The target is a HEPN domain-containing protein from Thermoprotei: MSGEYVVRLKRRALKFLETSEKSDDPDLSTFLAEQAIQLYVKGVYYEIVGEKIRGHGIRSLLGSLSRELERNGIKHDELDRFVRERRDLLVDLEEAYTESRYGEGDYTEDKSRVFISLAKETIELLKEVERNAMD

The starting binder is a 113-residue nanobody: DVQLVESGGGLVQPGGSLRLSCAASESIFSDDTMAWYRQGPGEQRELVAVILGSGKTLYADSVKGRFTISRDNAKNMVYLLMSNLRPEDTAVYYCNRDFDSPWGQGTQVTVSS

The two are predicted to dock like this:
């Protein structure tokens, strides 16, 4: 049952990412890429910690995961560096979630491509984090 | 596999309105994401409207302010209310669950004077 929840979240996240890549609408693409990250980190968090995590801020979710990895003696330095090095992009993407809730987002095609790439990078990092935690 | 059956399409004049329906063969759970896509002649299928489990809706720019997605989970139904229709809205319309369900036959919408 907990395994099904994690599999469902990760599958949904990957479908959101795929859908973001296929959409020609930059606001939809950006929002779906943001949601893909949120869903995936929540799945990894549940798998490692055994508890559901709440919230919508990508950096807050990643920070909470890093703290739990540290508490369990699991490698987290690559995750911490990723968040630090991509801080400005992650902040901008977090705003995409907020802007779309109020219907005020106006993203260019170029910007949405950067966000999709960021989402891919974040999810690949999360897969590595998950693999290291299960070793 | 969930089966989704679209209906409610037809021929309308520019400026007209239609309400599309999507009937699901299985229960729609509260955390399912439901979506409408459309495919014009010779075009790829494109996402036009999304409703998340939370009830939050999202629209492509081309339909924002004119289309409204809604859901009735008790009836296993999803709807697309289309207003102020334009010739470029002419397409076969499809619904989808979680961006991951099999495609139905769709319902044809034709906007022509």
């Amino acid at each position: 049952m907990s395994g099904e929840y994690v599999v469902r979240l990760k599958r949904r996240a990957l479908k959101f990412l795929e859908t973001s890549e296929k959409s020609d609408d930059p606001d939809l693409s950006t929002f779906l890429a943001e949601q893909a990250i949120q869903l995936y980190v929540k799945g990894v968090y549940y798998e490692i910690v055994g508890e559901k995590i709440r919230g919508h801020g990508i950096r807050s979710l990643l920070g909470s995961l890093s703290r739990e990895l540290e508490r369990n003696g699991i490698k987290h330095d690559e995750l911490d560096r990723f968040v630090r090095e991509r801080r400005d992009l992650l902040v901008d993407l977090e705003e995409a979630y907020t802007e779309s809730r109020y219907g005020e987002g106006d993203y260019t095609e170029d910007k949405s491509r950067v966000f999709i790439s960021l989402a891919k990078e974040t999810i690949e990092l999360l897969k590595e984090v998950e693999r290291n935690a299960m070793d | 596999d969930v089966q989704l059956v679209e209906s409610g399409g037809g021929l309308v004049q520019p400026g007209g309105s239609l309400r599309l329906s999507c009937a699901a063969s299985e229960s729609i759970f509260s955390d399912d994401t439901m979506a409408w896509y459309r495919q014009g002649p010779g075009e790829q299928r494109e996402l036009v409207a999304v409703i998340l489990g939370s009830g939050k809706t999202l629209y492509a720019d081309s339909v924002k302010g004119r289309f409204t997605i809604s859901r009735d989970n008790a009836k296993n139904m999803v709807y697309l209310l289309m207003s102020n229709l334009r010739p470029e809205d002419t397409a076969v319309y499809y619904c989808n669950r979680d961006f991951d369900s099999p495609w139905g036959q769709g319902t044809q919408v034709t906007v022509s004077s």

The site is mostly helical. Target F16, T19, L28, F31 and L32 offer a largely nonpolar surface, accompanied by basic R11, R12 and K15, acidic D25 and D27, and a stretch from E99 to G105 that runs from helix into loop. Numbering is sequential along each chain and follows no antibody scheme. However plausible they look, the structures and binding effects here are computed rather than measured.

Each candidate is built on the reference, the best design so far, which is initially the starting nanobody.

## Candidate 1

The replacement is D to T at position 31, in CDR1, where the aspartate makes a salt bridge and a backbone hydrogen bond with target R12. It is predicted to be harmful. Threonine finds no stable partner and the binder docks differently, suggesting that the charge helps hold the starting orientation.

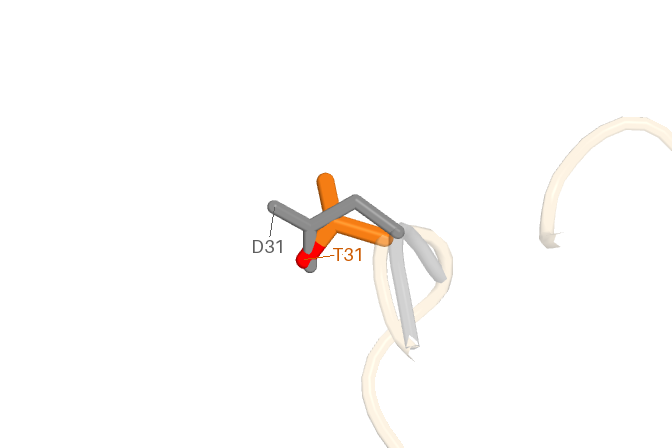
D to T at position 31, with the old side chain gray and the new one orange; target residues, otherwise blue, are too distant to appear. Only one of the repeated predictions is pictured each time, with dashes for its possible hydrogen bonds; a bond that most other predictions lack is treated as absent in the text.

## Candidate 2

Binder F99, in CDR3, rests against target F16, T19 and L32. Changing F to L at position 99 is predicted to be very harmful. Leucine keeps only F16, the binder shifts, and its D31 lets go of target R12. The smaller side chain probably underfills this patch.

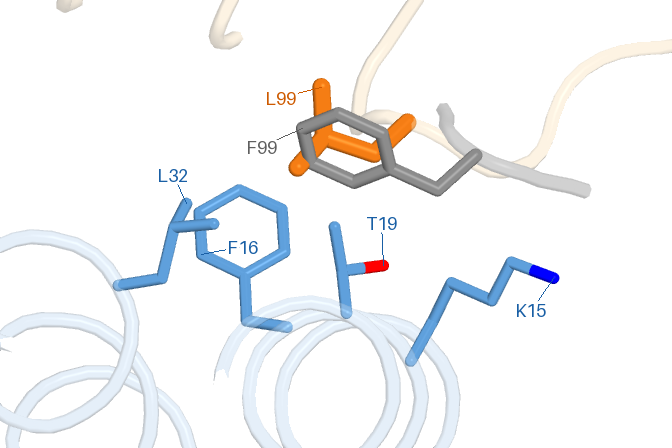
F to L at position 99, with target K15, F16, T19 and L32.

## Candidate 3

F to W at position 99 enlarges the ring that meets target F16, T19 and L32. The prediction is that this is severely harmful. No reliable binding arrangement emerges, so overcrowding by the bigger ring is only a guess.

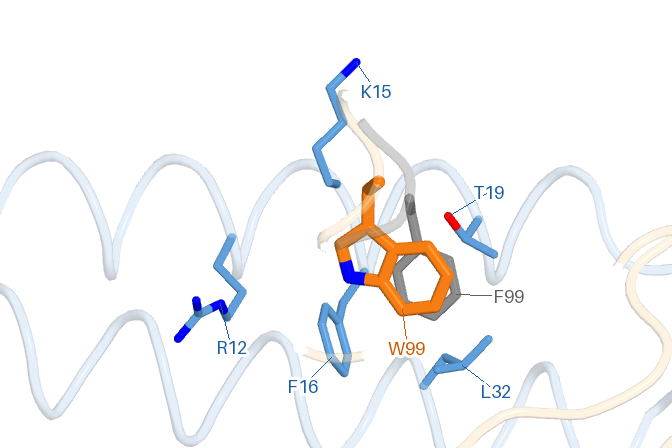
F to W at position 99, beside target F16, T19 and L32.

## Candidate 4

This candidate combines D to N at position 31, L to F at position 58 and F to L at position 99. In the reference, D31 pairs with target R12, L58 in CDR2 touches target L28, F31 and S100, and F99 covers target F16, T19 and L32.

The combination is predicted to be harmful. In a different orientation, N31 grazes target H56, F58 meets target D27 and L28, and L99 reaches only target F16. Positions 31 and 99 are plausible culprits, though their effects cannot be separated here.

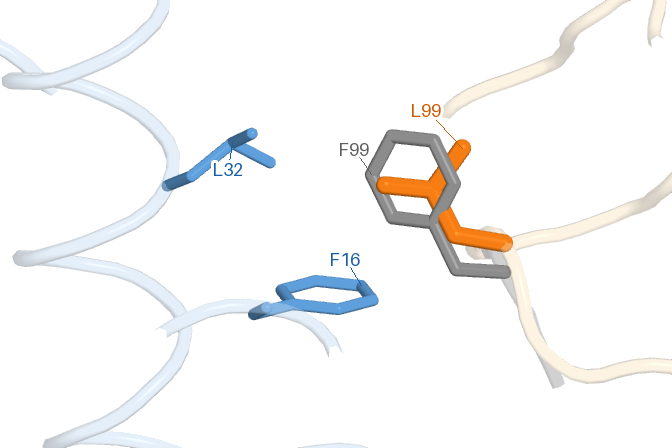
F to L at position 99, with target F16 and L32.

## Candidate 5

Here L to F at position 58 and F to L at position 99 come with Y to I at position 59. Binder L58 and F99 lie on the nonpolar surface, while Y59 in CDR2 only brushes target L28.

Together they are predicted to be harmful. The binder reorients, with F58 on target D27, L28, F31 and S100, and I59 still marginal. L99 touches target F16 and Q35 and makes a backbone hydrogen bond to R12. Losing target T19 and L32 may explain the cost.

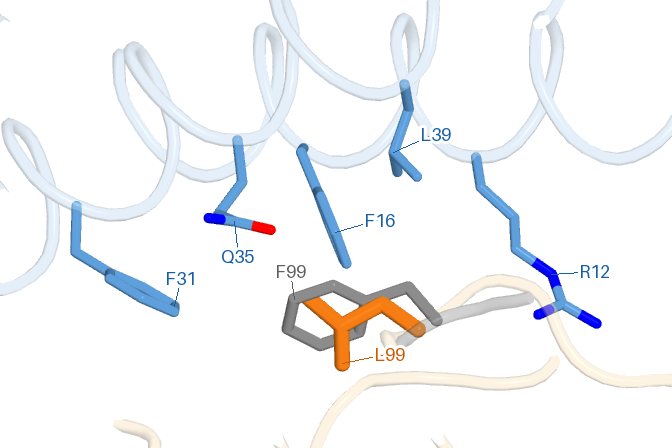
F to L at position 99, near target R12, F16 and Q35.

## Candidate 6

F to E at position 99 swaps the ring on target F16, T19 and L32 for an acid. A harmful effect is predicted. The binder sits differently, with E99 touching target L39 and making a backbone hydrogen bond to R12. A carboxylate is costly to bury, which probably keeps it off the original patch.

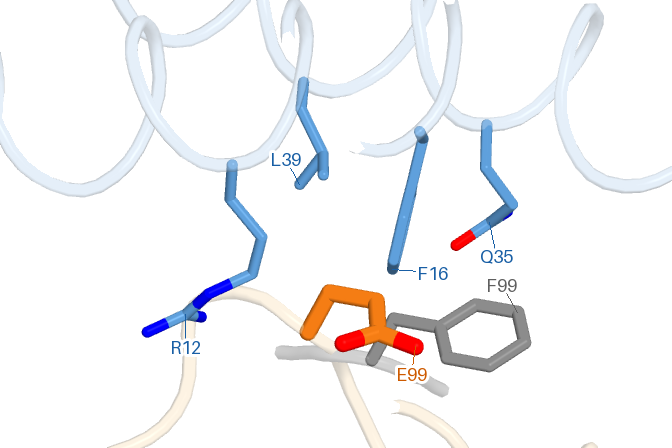
F to E at position 99, with target R12, F16, Q35 and L39.

## Candidate 7

The replacements are D to V at position 32, Y to W at position 59 and D to G at position 100. D32 in CDR1 forms a salt bridge with target R12, D100 in CDR3 does so with target R11 and K15, and Y59 skims target L28.

This set is predicted to be very harmful, and it yields no trustworthy model of the complex. Removing two acids that face basic residues is a likely cause.

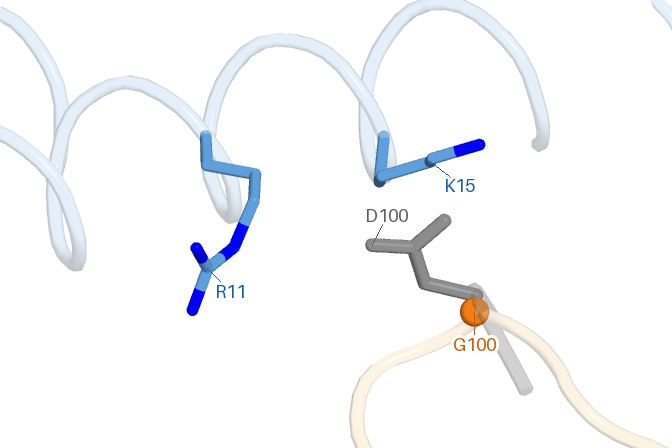
D to G at position 100, with target R11 and K15.

## Candidate 8

D to W at position 32 exchanges a salt bridge partner of target R12 for a bulky ring. This is predicted to be harmful. Tryptophan leans on target R8, while binder D31 loses its own bridge to R12 and binder K56 leaves target F31. The new packing apparently cannot repay the lost charge pairing.

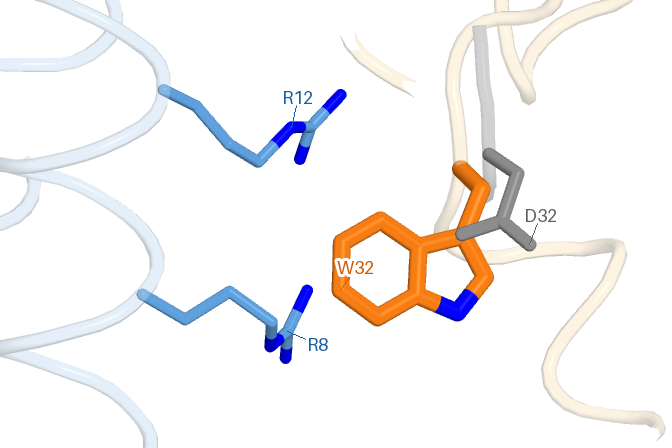
D to W at position 32, with target R8 and R12.

## Candidate 9

F to Y at position 99 adds a hydroxyl to the ring lying on target F16, T19 and L32. The addition is predicted to be highly harmful. In a changed orientation, Y99 contacts target F16, Q35 and L39, with a backbone hydrogen bond to R12. The original spot may lack room or a polar partner for the hydroxyl.

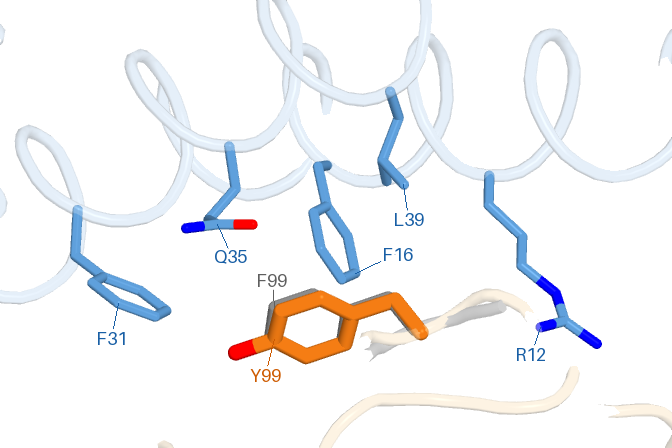
F to Y at position 99, among target R12, F16, Q35 and L39.

## Candidate 10

D to S at position 31 and T to H at position 33, both in CDR1, accompany K to E at position 56 in CDR2. D31 pairs with target R12, T33 touches target F16, and K56 lies against target F31 and R101.

The trio is predicted to be very harmful. H33 keeps target F16 and E56 gains a salt bridge to target R101, but S31 scarcely reaches R12. Binder L52 also loses target F16, and F99 loses target T19. These scattered losses seem to outweigh the new bridge.

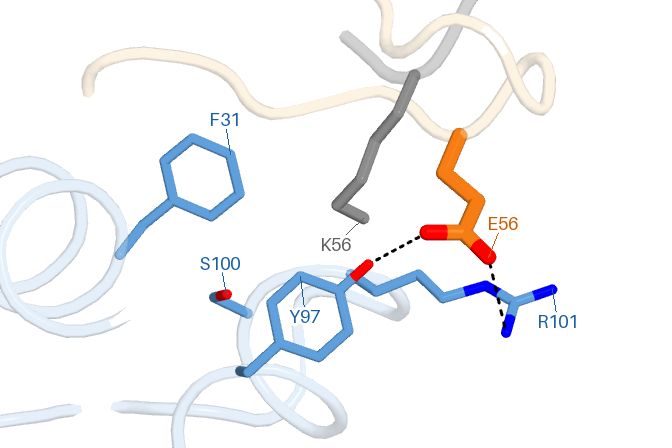
K to E at position 56, with target F31, Y97, S100 and R101.

## Candidate 11

F to D at position 99 puts a short acid where the ring meets target F16, T19 and L32. It is predicted to be severely harmful. The binder docks differently, and D99 offers only a backbone hydrogen bond to target R12. Aspartate is presumably too small and polar to cover the patch.

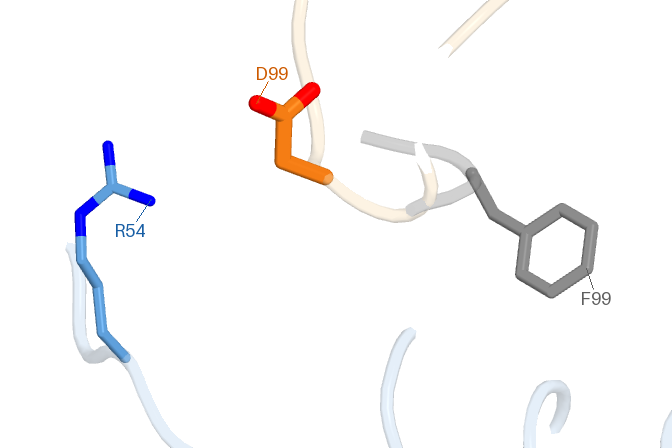
F to D at position 99, with target R54.

## Candidate 12

L to F at position 58 now comes alone, changing the residue that touches target L28, F31 and S100. It is predicted to be helpful, and this candidate becomes the reference.

The ring settles on target D27 and L28 as the binder shifts. Binder V50 gains target L28, S54 hydrogen bonds to the backbone of target R101, and D98 reaches target F16. In exchange, D31 and D32 lose their bridges to target R12, and T33 loses its packing against F16. The broader, flatter side chain may seat CDR2 better.

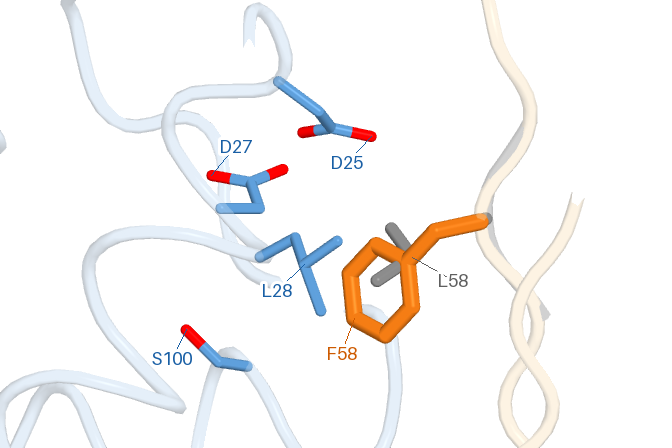
L to F at position 58, with target D25, D27, L28 and S100.

## Candidate 13

The replacements are L to T at position 52, F to K at position 58 and D to W at position 98. In CDR2, L52 touches target F31 and F58 touches target D27 and L28. In CDR3, D98 lies against target R12 and F16, forming a salt bridge with the arginine.

The predicted effect is very harmful. Without a dependable docked structure, contacts cannot explain it, although stripping two hydrophobic side chains from CDR2 may contribute.

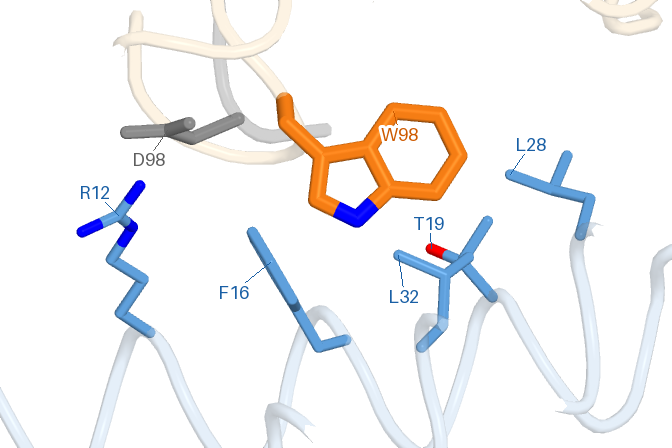
D to W at position 98, near target R12, F16 and T19.

## Candidate 14

This candidate carries S to G at position 54, K to T at position 56 and D to T at position 98. S54 bonds to the backbone of target R101, K56 rests on that residue, and D98 engages target R12 and F16.

These are predicted to be highly harmful together. T56 bonds to the backbone of target S100 and G103, but G54 and T98 hardly touch the target. The binder shifts, pulling F99 off target T19 and L32 and V50 off target L28. That lost packing probably outweighs the gains, which include a bridge from binder K64 to target D25.

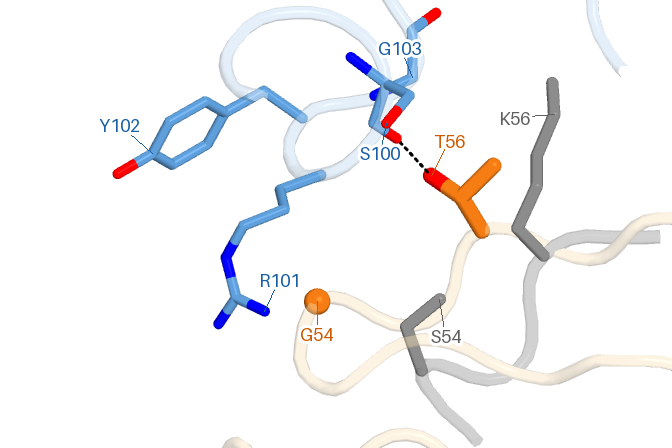
K to T at position 56 and S to G at position 54, with target S100, R101, Y102 and G103.

## Candidate 15

D to L at position 98 makes the residue beside target R12 and F16 nonpolar. It is predicted to be very harmful. Leucine keeps F16 and makes a backbone hydrogen bond to R12, but the salt bridge is gone. As the binder shifts, F99 loses target L32 and D100 loses its bridge to target R11. A greasy side chain may be a poor neighbor for R12.

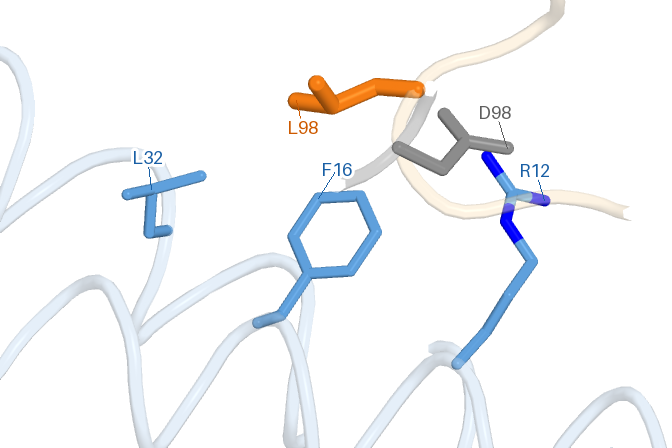
D to L at position 98, with target R12, F16 and L32.

## Candidate 16

T to V at position 33, K to R at position 56 and D to N at position 98 come together. T33 only grazes target F16, K56 rests on target R101, and D98 touches target F16 while pairing with R12.

The set is predicted to be helpful, and all three replacements enter the reference. V33 packs against target F16. R56 forms a salt bridge with target D27, hydrogen bonds to the backbone of E99, S100 and G103, and lies along R101 and G103. N98 stays on target R12 and F16 without a bridge, while binder D32 regains one to R12.

Arginine can donate hydrogen bonds in more directions than lysine, an appealing explanation, but no single replacement can be credited.

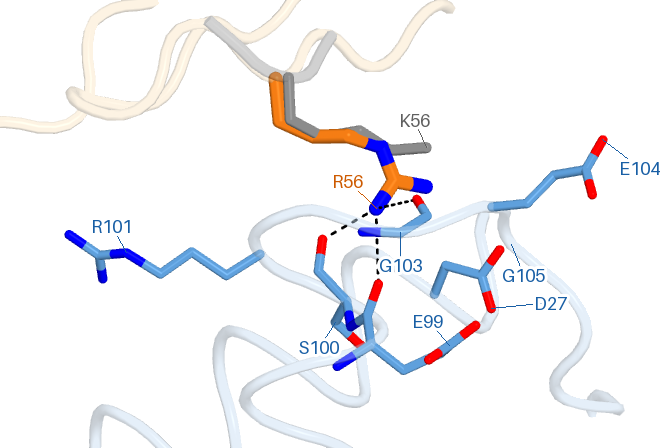
K to R at position 56, with target D27, E99, S100, R101 and G103.

## Candidate 17

L to P at position 52 alters a CDR2 contact with target F31. It is predicted to be harmless but no real gain, so the reference keeps leucine. Proline still touches F31, and binder F58 now does too, perhaps offsetting what S54 and R56 lose at target R101 and Y102.

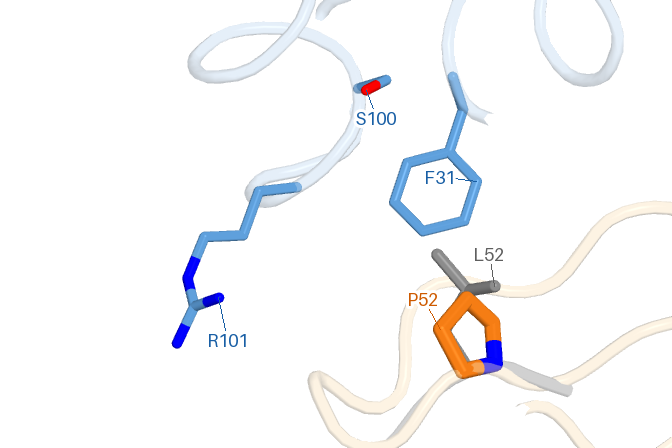
L to P at position 52, with target F31, S100 and R101.

## Candidate 18

F to L at position 58 restores the starting residue where the ring meets target D27 and L28. The reversal is predicted to be very harmful. Leucine touches target L28 and F31, and binder D100 gains a bridge to target K15, but V50 leaves target L28 and S54 loses target R101 and Y102. This supports the idea that the ring positions its CDR2 neighbors.

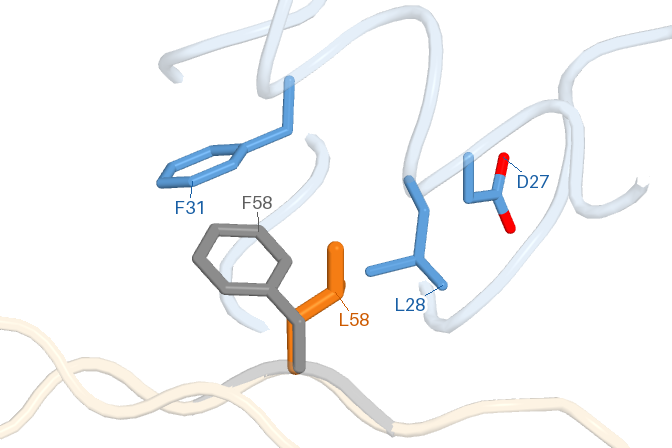
F to L at position 58, with target D27, L28 and F31.

## What this target wants

The best design is candidate 16, predicted to be far better than the start. It carries T to V at position 33, K to R at position 56, L to F at position 58 and D to N at position 98.

Its sequence is: DVQLVESGGGLVQPGGSLRLSCAASESIFSDDVMAWYRQGPGEQRELVAVILGSGRTFYADSVKGRFTISRDNAKNMVYLLMSNLRPEDTAVYYCNRNFDSPWGQGTQVTVSS

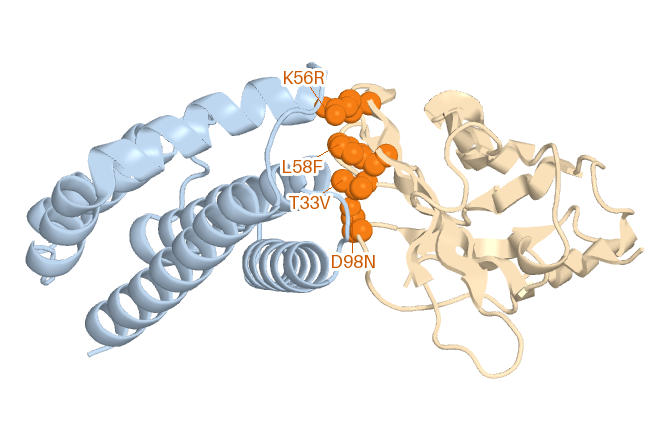
The final complex, with the target pale blue, the binder pale orange and side chains that differ from the start as orange spheres.

The predictions favor two binder phenylalanines: F99 on target F16, T19 and L32, and F58 on target D27 and L28. Around them, they favor acids at binder positions 32 and 100, facing target R12 and R11, although position 100 is never changed alone. Small nonpolar V33, hydrogen-bonding R56 and compact polar N98 are favored as a group. Position 98 apparently need not be charged, and position 52 accepts leucine or proline.

They argue against smaller, larger or more polar residues at 99, leucine at 58 or 98, and tryptophan at 32. They also suggest that a new salt bridge is a poor trade when it comes with lost packing on the target's nonpolar surface.